A minibinder against a DUF3224 domain protein

We start with an 88-residue minibinder that lies along a strand of its target, a DUF3224 domain-containing protein from Vagococcus. Nothing here is measured: every structure and every effect on binding is a prediction.

The target: MGKSLFKVNDWQEEFTIEEKIAHARAVYDIEGELTGKINVDYTILYLNYNKENSHQSSSVFEGFMIFDGEMNGRKGRFILRDKGSFIDNQYEAKVEVITGTGTGDFIGISGKGTYEPAEEGMLLNLMIN

The starting binder: MSEPAKVTVDKDDSDSDDDSRDIDIEVEYNGKTVTKTVKIPKRMAFEWQMFAQIADVVNEIVDKDARELSMVIEFGGREFNFTRRRKD

Here is the predicted structure of the unmutated complex.
Amino acid sequence: MGKSLFKVNDWQEEFTIEEKIAHARAVYDIEGELTGKINVDYTILYLNYNKENSHQSSSVFEGFMIFDGEMNGRKGRFILRDKGSFIDNQYEAKVEVITGTGTGDFIGISGKGTYEPAEEGMLLNLMIN
Amino acid sequence: MSEPAKVTVDKDDSDSDDDSRDIDIEVEYNGKTVTKTVKIPKRMAFEWQMFAQIADVVNEIVDKDARELSMVIEFGGREFNFTRRRKD
Repeated sequence: MGKSLFKVNDWQEEFTIEEKIAHARAVYDIEGELTGKINVDYTILYLNYNKENSHQSSSVFEGFMIFDGEMNGRKGRFILRDKGSFIDNQYEAKVEVITGTGTGDFIGISGKGTYEPAEEGMLLNLMIN
Repeated sequence: MSEPAKVTVDKDDSDSDDDSRDIDIEVEYNGKTVTKTVKIPKRMAFEWQMFAQIADVVNEIVDKDARELSMVIEFGGREFNFTRRRKD
């Protein structure tokens, strides 16, 4: 399976418990094997929130990524579960297609994936079953 | 009605080494401008590390305790919006 580059296009975040739990809505553009848009809802738990130097904050997160677009001529939508952490400036996450969420040409889709850092975004390596 | 902070980000490859890359961050807000160069390790998620550093630079010029932080970020010919709201 090829790789897909996704880049943030919009990020809106609100603390639901100040400096500890945030809810975020994000929009990504994705291109490569997957081409289209991703809308994500995240819940973020800050393990250490550094108000003075926010790049030193650590967190864990879980989100639902709604992909809408095209893969190898197949068109439609499906949802991925995204679960991971950002600790010591290291981003790690696993992603899984949620079975039963595919529409259009993605009915019946399943798969798992991982991320790699890139200079202008993140590379998603998704293995479709 | 407050305006978003305007952020311009540029990569400075002239000072790069094997392990890191410099980025130049310029923030304009309410007639004030702050400029900072920061070093990002190449092996990290560059875009997310960049956004964390941008937030720190913006916090030098905006009220950290404000109810909402809003930015429009220009990078690589792209423009995107970032908002963070406090829960008070």

The binder's fifth strand pairs backbone to backbone with the target, using N81, T83 and R85 to hold target W11, E13 and F15. Its helix sets W48 against target W11 and F51 against target V8, while salt bridges reach target E13, E18 and E119. Each step makes swaps in the best binder so far, which we call the template.

We begin with Q49->M + R78->E, and the predicted complex appears less stable than the template. Binder Q49 had rested on target N89, while R78 lay against target K7 and hydrogen-bonded to the V8 backbone. The variant cannot be placed reliably, so we have no new contacts to interpret.

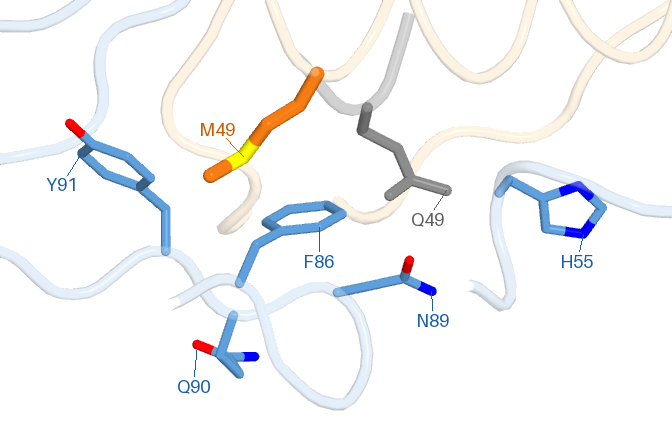
Q49->M laid onto the earlier pose, with the old side chain gray, the new one orange, and target H55, F86, N89, Q90 and Y91 blue. The close-ups each come from a single predicted structure, whose polar contacts are dashed; some don't hold up in repeat predictions, and the text doesn't count them.

For K11->R + F75->V, the model gives essentially unaltered binding. The arginine moves a salt bridge from target E119 to E120, and the valine gives up a faint touch on E120. It looks like an even trade, and we keep the template.

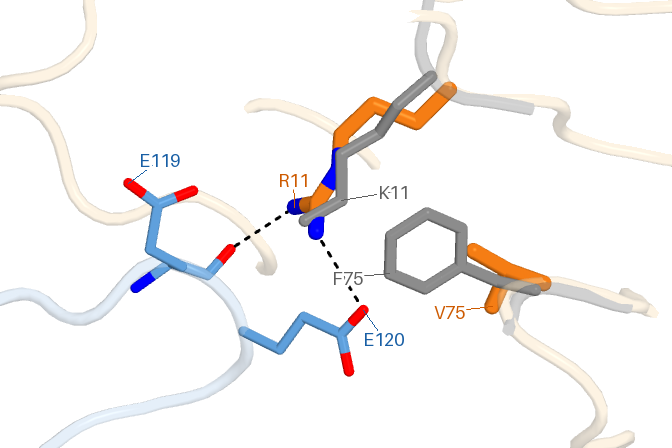
K11->R + F75->V beside target E119 and E120.

With F51->V + R78->Y, the predicted binding outlook is negative. The small valine hardly reaches target V8, and the tyrosine stays against target K7 but loses the hydrogen bond to V8. Either loss could matter, and neither swap is kept.

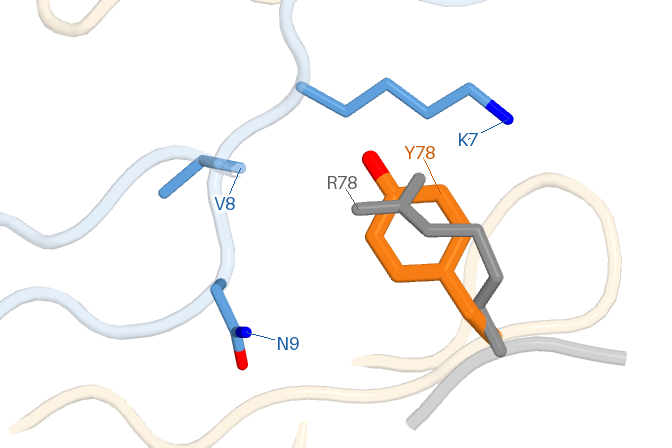
R78->Y beside target K7, V8 and N9.

Here Q49->L keeps predicted binding about steady. The side chain leaves target N89 for H55, and binder M44 and A45 pick up target Q90 and Y91. The rearrangement brings no clear advantage, so the template stands.

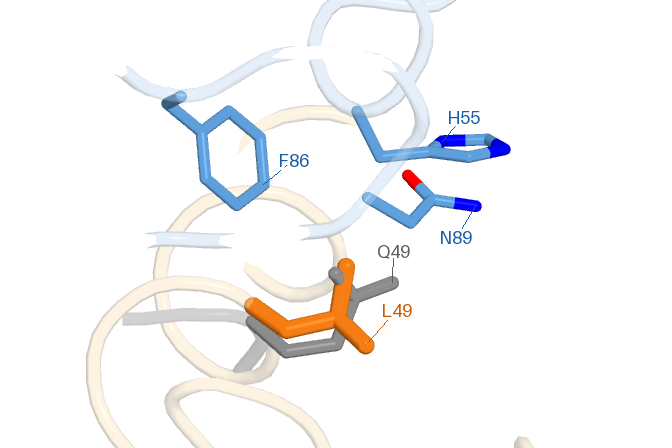
Q49->L with target H55, F86 and N89.

In the presence of F51->L, modelled binding appears enhanced. Leucine keeps the contact with target V8 and adds W11, while binder W48 gains a hydrogen bond to target Y28 and contact with Y91. Leucine may fit this hydrophobic patch better than a rigid ring, with reach that valine lacks. This becomes our template.

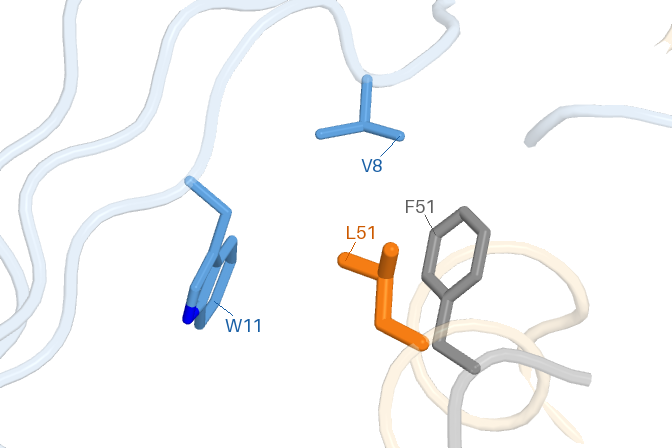
F51->L with target V8 and W11.

Carrying R43->H, the computed complex appears less stable than the template. Arginine only grazed target N89 and Q90, and histidine grazes Q90 and P117. Elsewhere, binder L51 loses target V8, and binder R84 its hydrogen bond to target S54, so the cost may be indirect. We keep arginine.

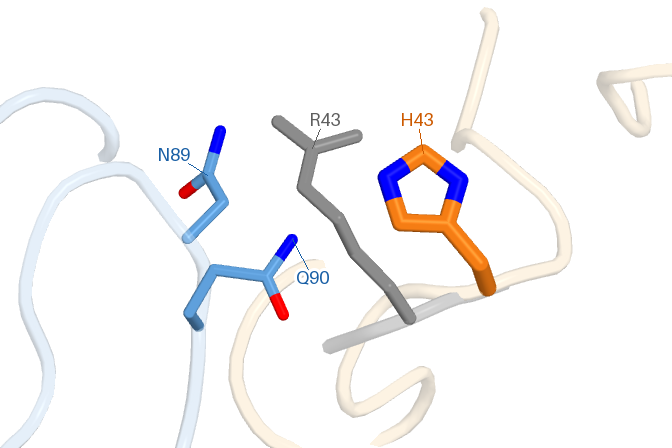
R43->H near target N89 and Q90.

For G76->K + F80->I, the model predicts improved binding. Glycine scarcely met target E120, whereas lysine lies against it and forms a salt bridge. Isoleucine, a good strand former, keeps the contacts with target V8 and N9, and binder N81 extends the backbone pairing to N9. Either swap could be responsible, and both enter the template.

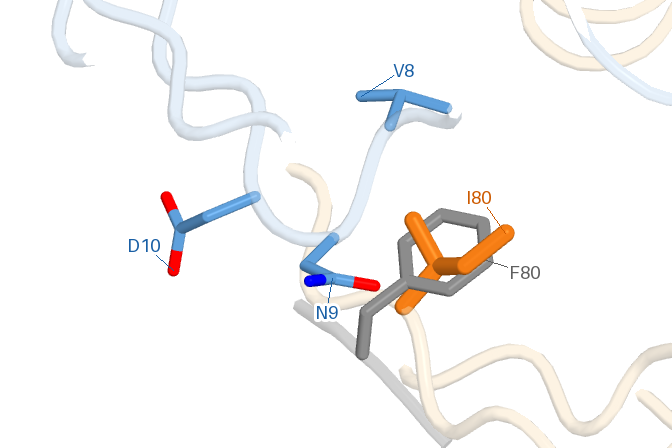
F80->I beside target V8, N9 and D10.

The computed binding outlook for R21->Q + Q53->P is negative. Glutamine drops the arginine's hydrogen bond to the backbone of target E119. Proline still meets target H55, but it lacks a backbone NH and may strain the binder's helix. We take neither forward.

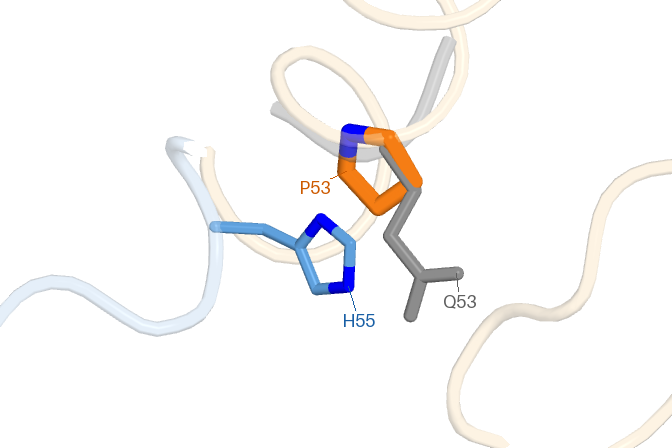
Q53->P beside target H55.

Here R78->Y, on its own, lowers predicted binding. In this template, the arginine both hydrogen-bonds to the backbone of target V8 and forms a salt bridge with E120. Tyrosine retains only the contact with target K7. Those polar bonds seem to outweigh the like charge of that nearby lysine, so arginine stays.

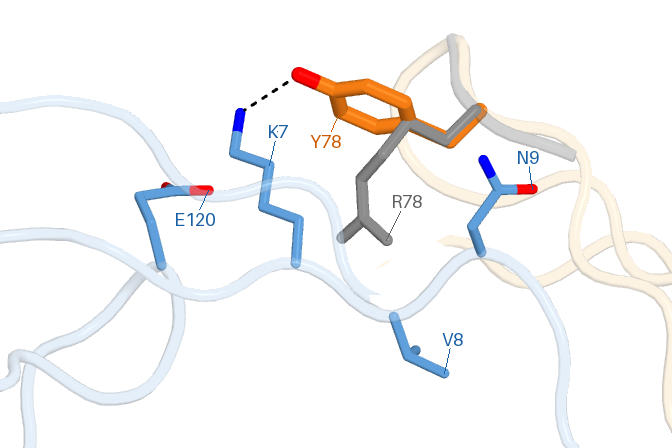
R78->Y among target K7, V8, N9 and E120.

In the presence of D56->S + K87->Y, predicted binding appears diminished. Aspartate had hydrogen-bonded to target S54 and H55, while the shorter serine holds only S54. Tyrosine keeps the lysine's contacts and adds packing against target E18. The thinner polar network is a plausible cause, though the pair cannot establish it. Both swaps are dropped.

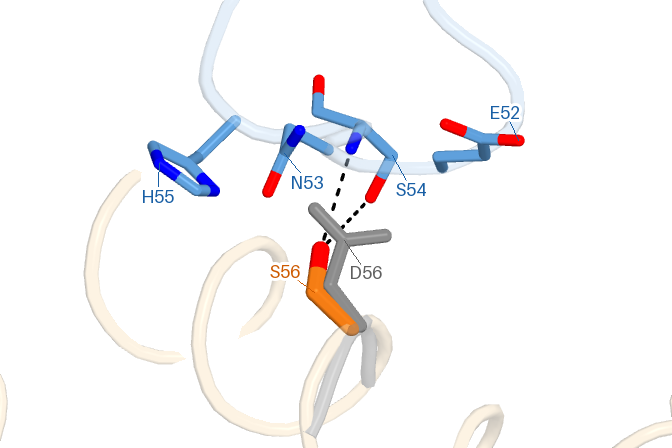
D56->S with target E52, N53, S54 and H55.

Carrying D56->Y + K87->W, the modelled complex appears less stable than the template. Tyrosine gives up the hydrogen bonds to target S54 and H55 and leans on E52. Tryptophan holds target E18 but leaves F15 and T16. Bulk seems a poor substitute for what is lost, and the template is unchanged.

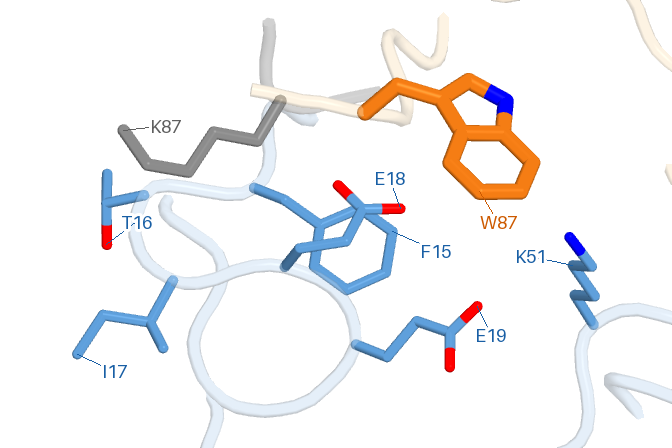
K87->W with target F15, T16, I17, E18, E19 and K51.

For R78->Y + T83->I, the model gives severely impaired binding. Isoleucine preserves the strand pairing and adds contact with target Q12. Tyrosine loses the bonds to target V8 and E120, and binder E47 also loses its hydrogen bond to V8. That may deepen the damage, though the isoleucine's own contacts do not explain it. We discard the pair.

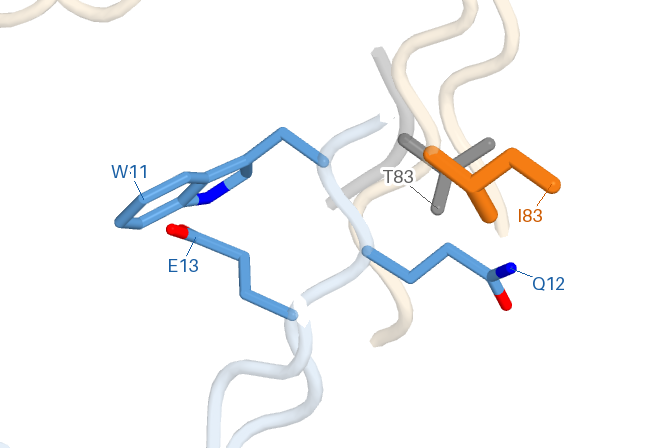
T83->I beside target W11, Q12 and E13.

With A45->L + F75->Y, the predicted binding outlook is positive. Alanine sat against target F86, Y91 and M122, whereas leucine reaches Y91, Y115, P117 and M122. The binder shifts, bringing its P41 onto target F86 and its F46 onto target F61 and A93, while its E47 leaves target K7 and G121. Tyrosine only skims target E119 and E120, where phenylalanine had lain against E120. Better filling of the hydrophobic surface is the likelier explanation, but the leucine is not tested alone. Both swaps join the template.

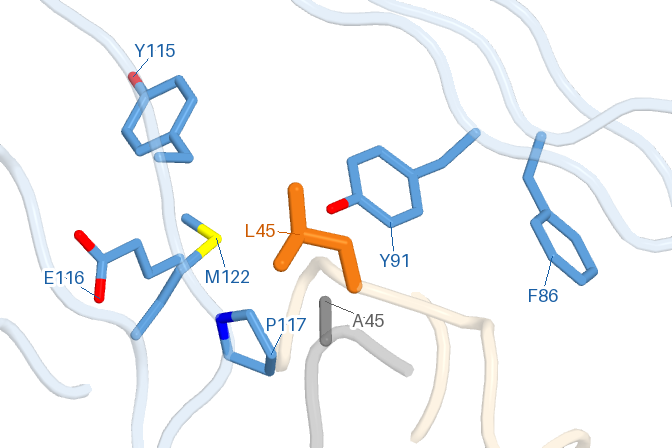
A45->L among target F86, Y91, Y115, E116, P117 and M122.

Here R43->F + K87->P keeps expected binding roughly steady. Phenylalanine leaves target N89, but binder D19 takes up that contact, perhaps compensating. Proline rests against target F15 and E18, losing T16 and the backbone hydrogen bond to E18. We stay with the template.

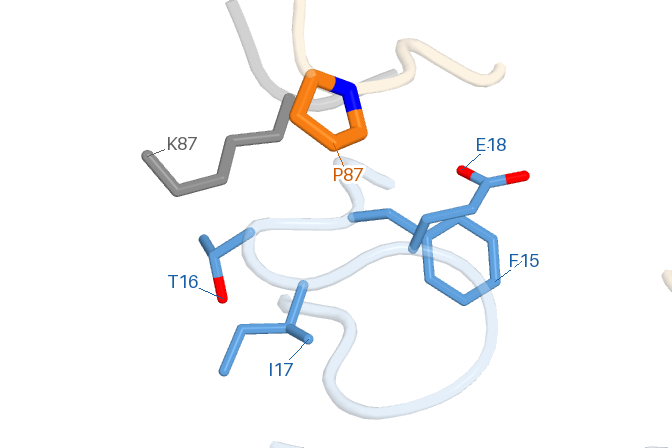
K87->P with target F15, T16, I17 and E18.

In the presence of S16->A, computed binding appears diminished. Neither side chain has a lasting contact with the target, so there is no direct explanation. The pose does move, separating binder P41, R43 and L45 from target F86, N89 and Y91, respectively. Serine stays.

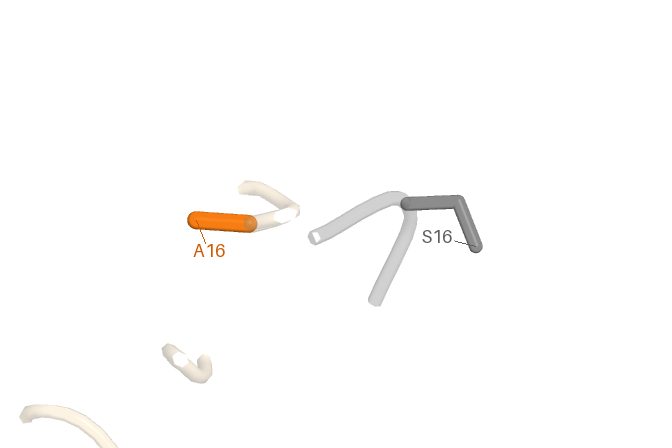
S16->A, with the old binder laid onto the new pose and no target residue near enough to draw.

Carrying N81->K, the predicted complex appears about as stable as the template. The hydrogen bonds to target N9 and W11 come from the backbone and survive the swap. Lysine adds a contact with target D10, but no salt bridge appears, and we leave the template as it is.

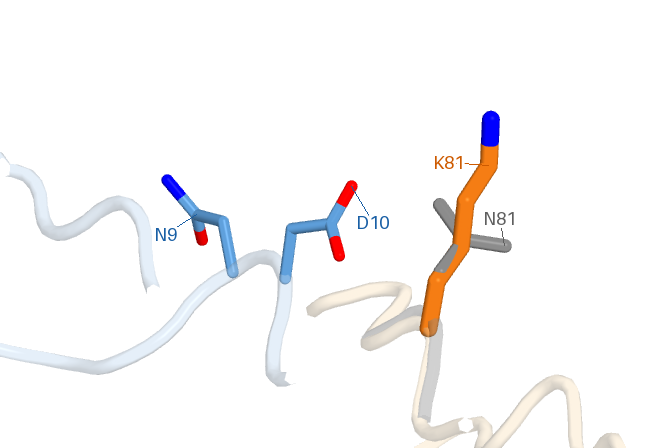
N81->K beside target N9 and D10.

For D12->N + W48->P, the model predicts impaired binding. Binder position 12 has no persistent target contact either way. The tryptophan, however, spanned target W11, I44, Y46 and F61, while proline meets only W11 and M122 in a shifted pose. Losing the large ring and putting proline in the helix probably explain the result. Neither swap is kept.

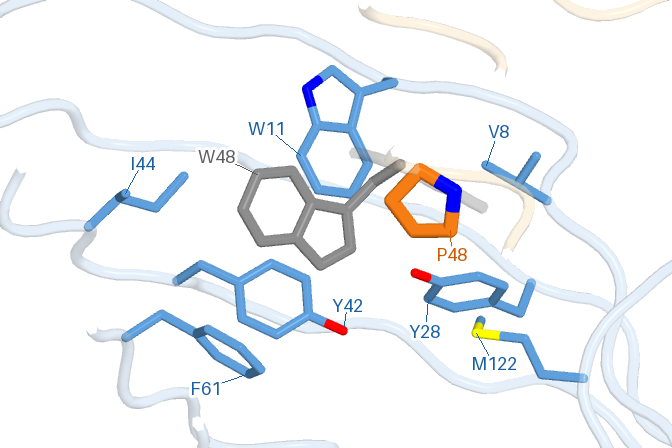
W48->P among target V8, W11, Y28, Y42, I44, F61 and M122.

With R43->E + R78->E, the predicted binding outlook is strongly negative. Binder E78 does form a salt bridge with target K7, but it forfeits the bonds to V8 and E120. Glutamate cannot donate the arginine's hydrogen bond and may repel target E120. Binder E43 leaves target N89, and as the pose shifts, binder L45 loses target Y91 and Y115. We cannot divide the cost between the swaps, and both are dropped.

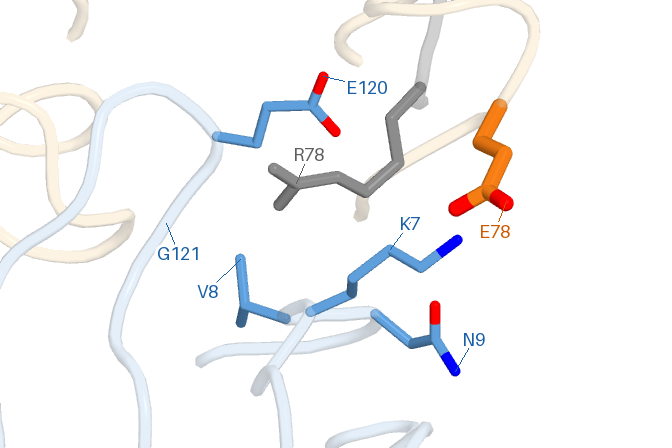
R78->E among target K7, V8, N9, E120 and G121.

Our best design therefore carries A45->L + F51->L + F75->Y + G76->K + F80->I. It is predicted to bind far better than the start, with a confidently modelled interface.

Its sequence: MSEPAKVTVDKDDSDSDDDSRDIDIEVEYNGKTVTKTVKIPKRMLFEWQMLAQIADVVNEIVDKDARELSMVIEYKGREINFTRRRKD

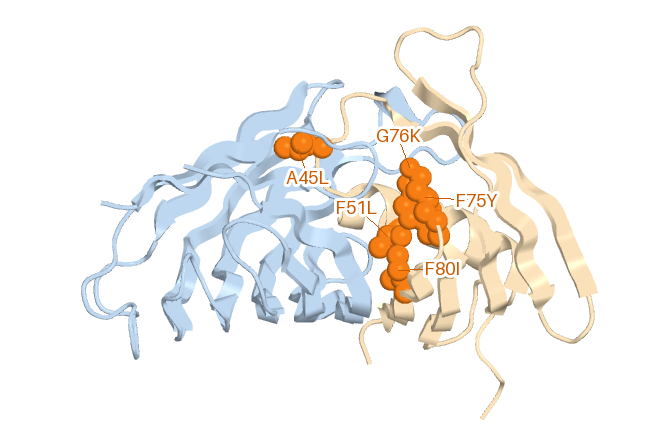
The whole final complex, with the target pale blue, the binder pale orange, and side chains that differ from the start as orange spheres.

So what does this target want? The predictions favor a binder strand whose positions 81, 83 and 85 pair with the backbone of target N9, W11, E13 and F15. Between and beside them, hydrophobic binder residues I80 and F82 cover target V8 and W11, and basic R84 and R86 meet target E13 and E18.

They also favor well-fitted hydrophobic side chains next to that strand. On the binder, that means leucine at 51 against target V8, a large aromatic at 48 across target W11, I44, Y46 and F61, and L45 with F46 on the surface around target Y115 and M122. Of the swaps we keep, only F51->L is shown to help by itself.

Near target E120 they favor positive charge, with binder K76 and especially R78, which also bonds to the backbone of target V8. Every variant that replaces R78 fares worse. The predictions also discourage histidine at binder position 43, alanine at 16 and, on the evidence of paired swaps, proline in the helix. Above all, they argue against giving up an established network of contacts to gain one attractive salt bridge.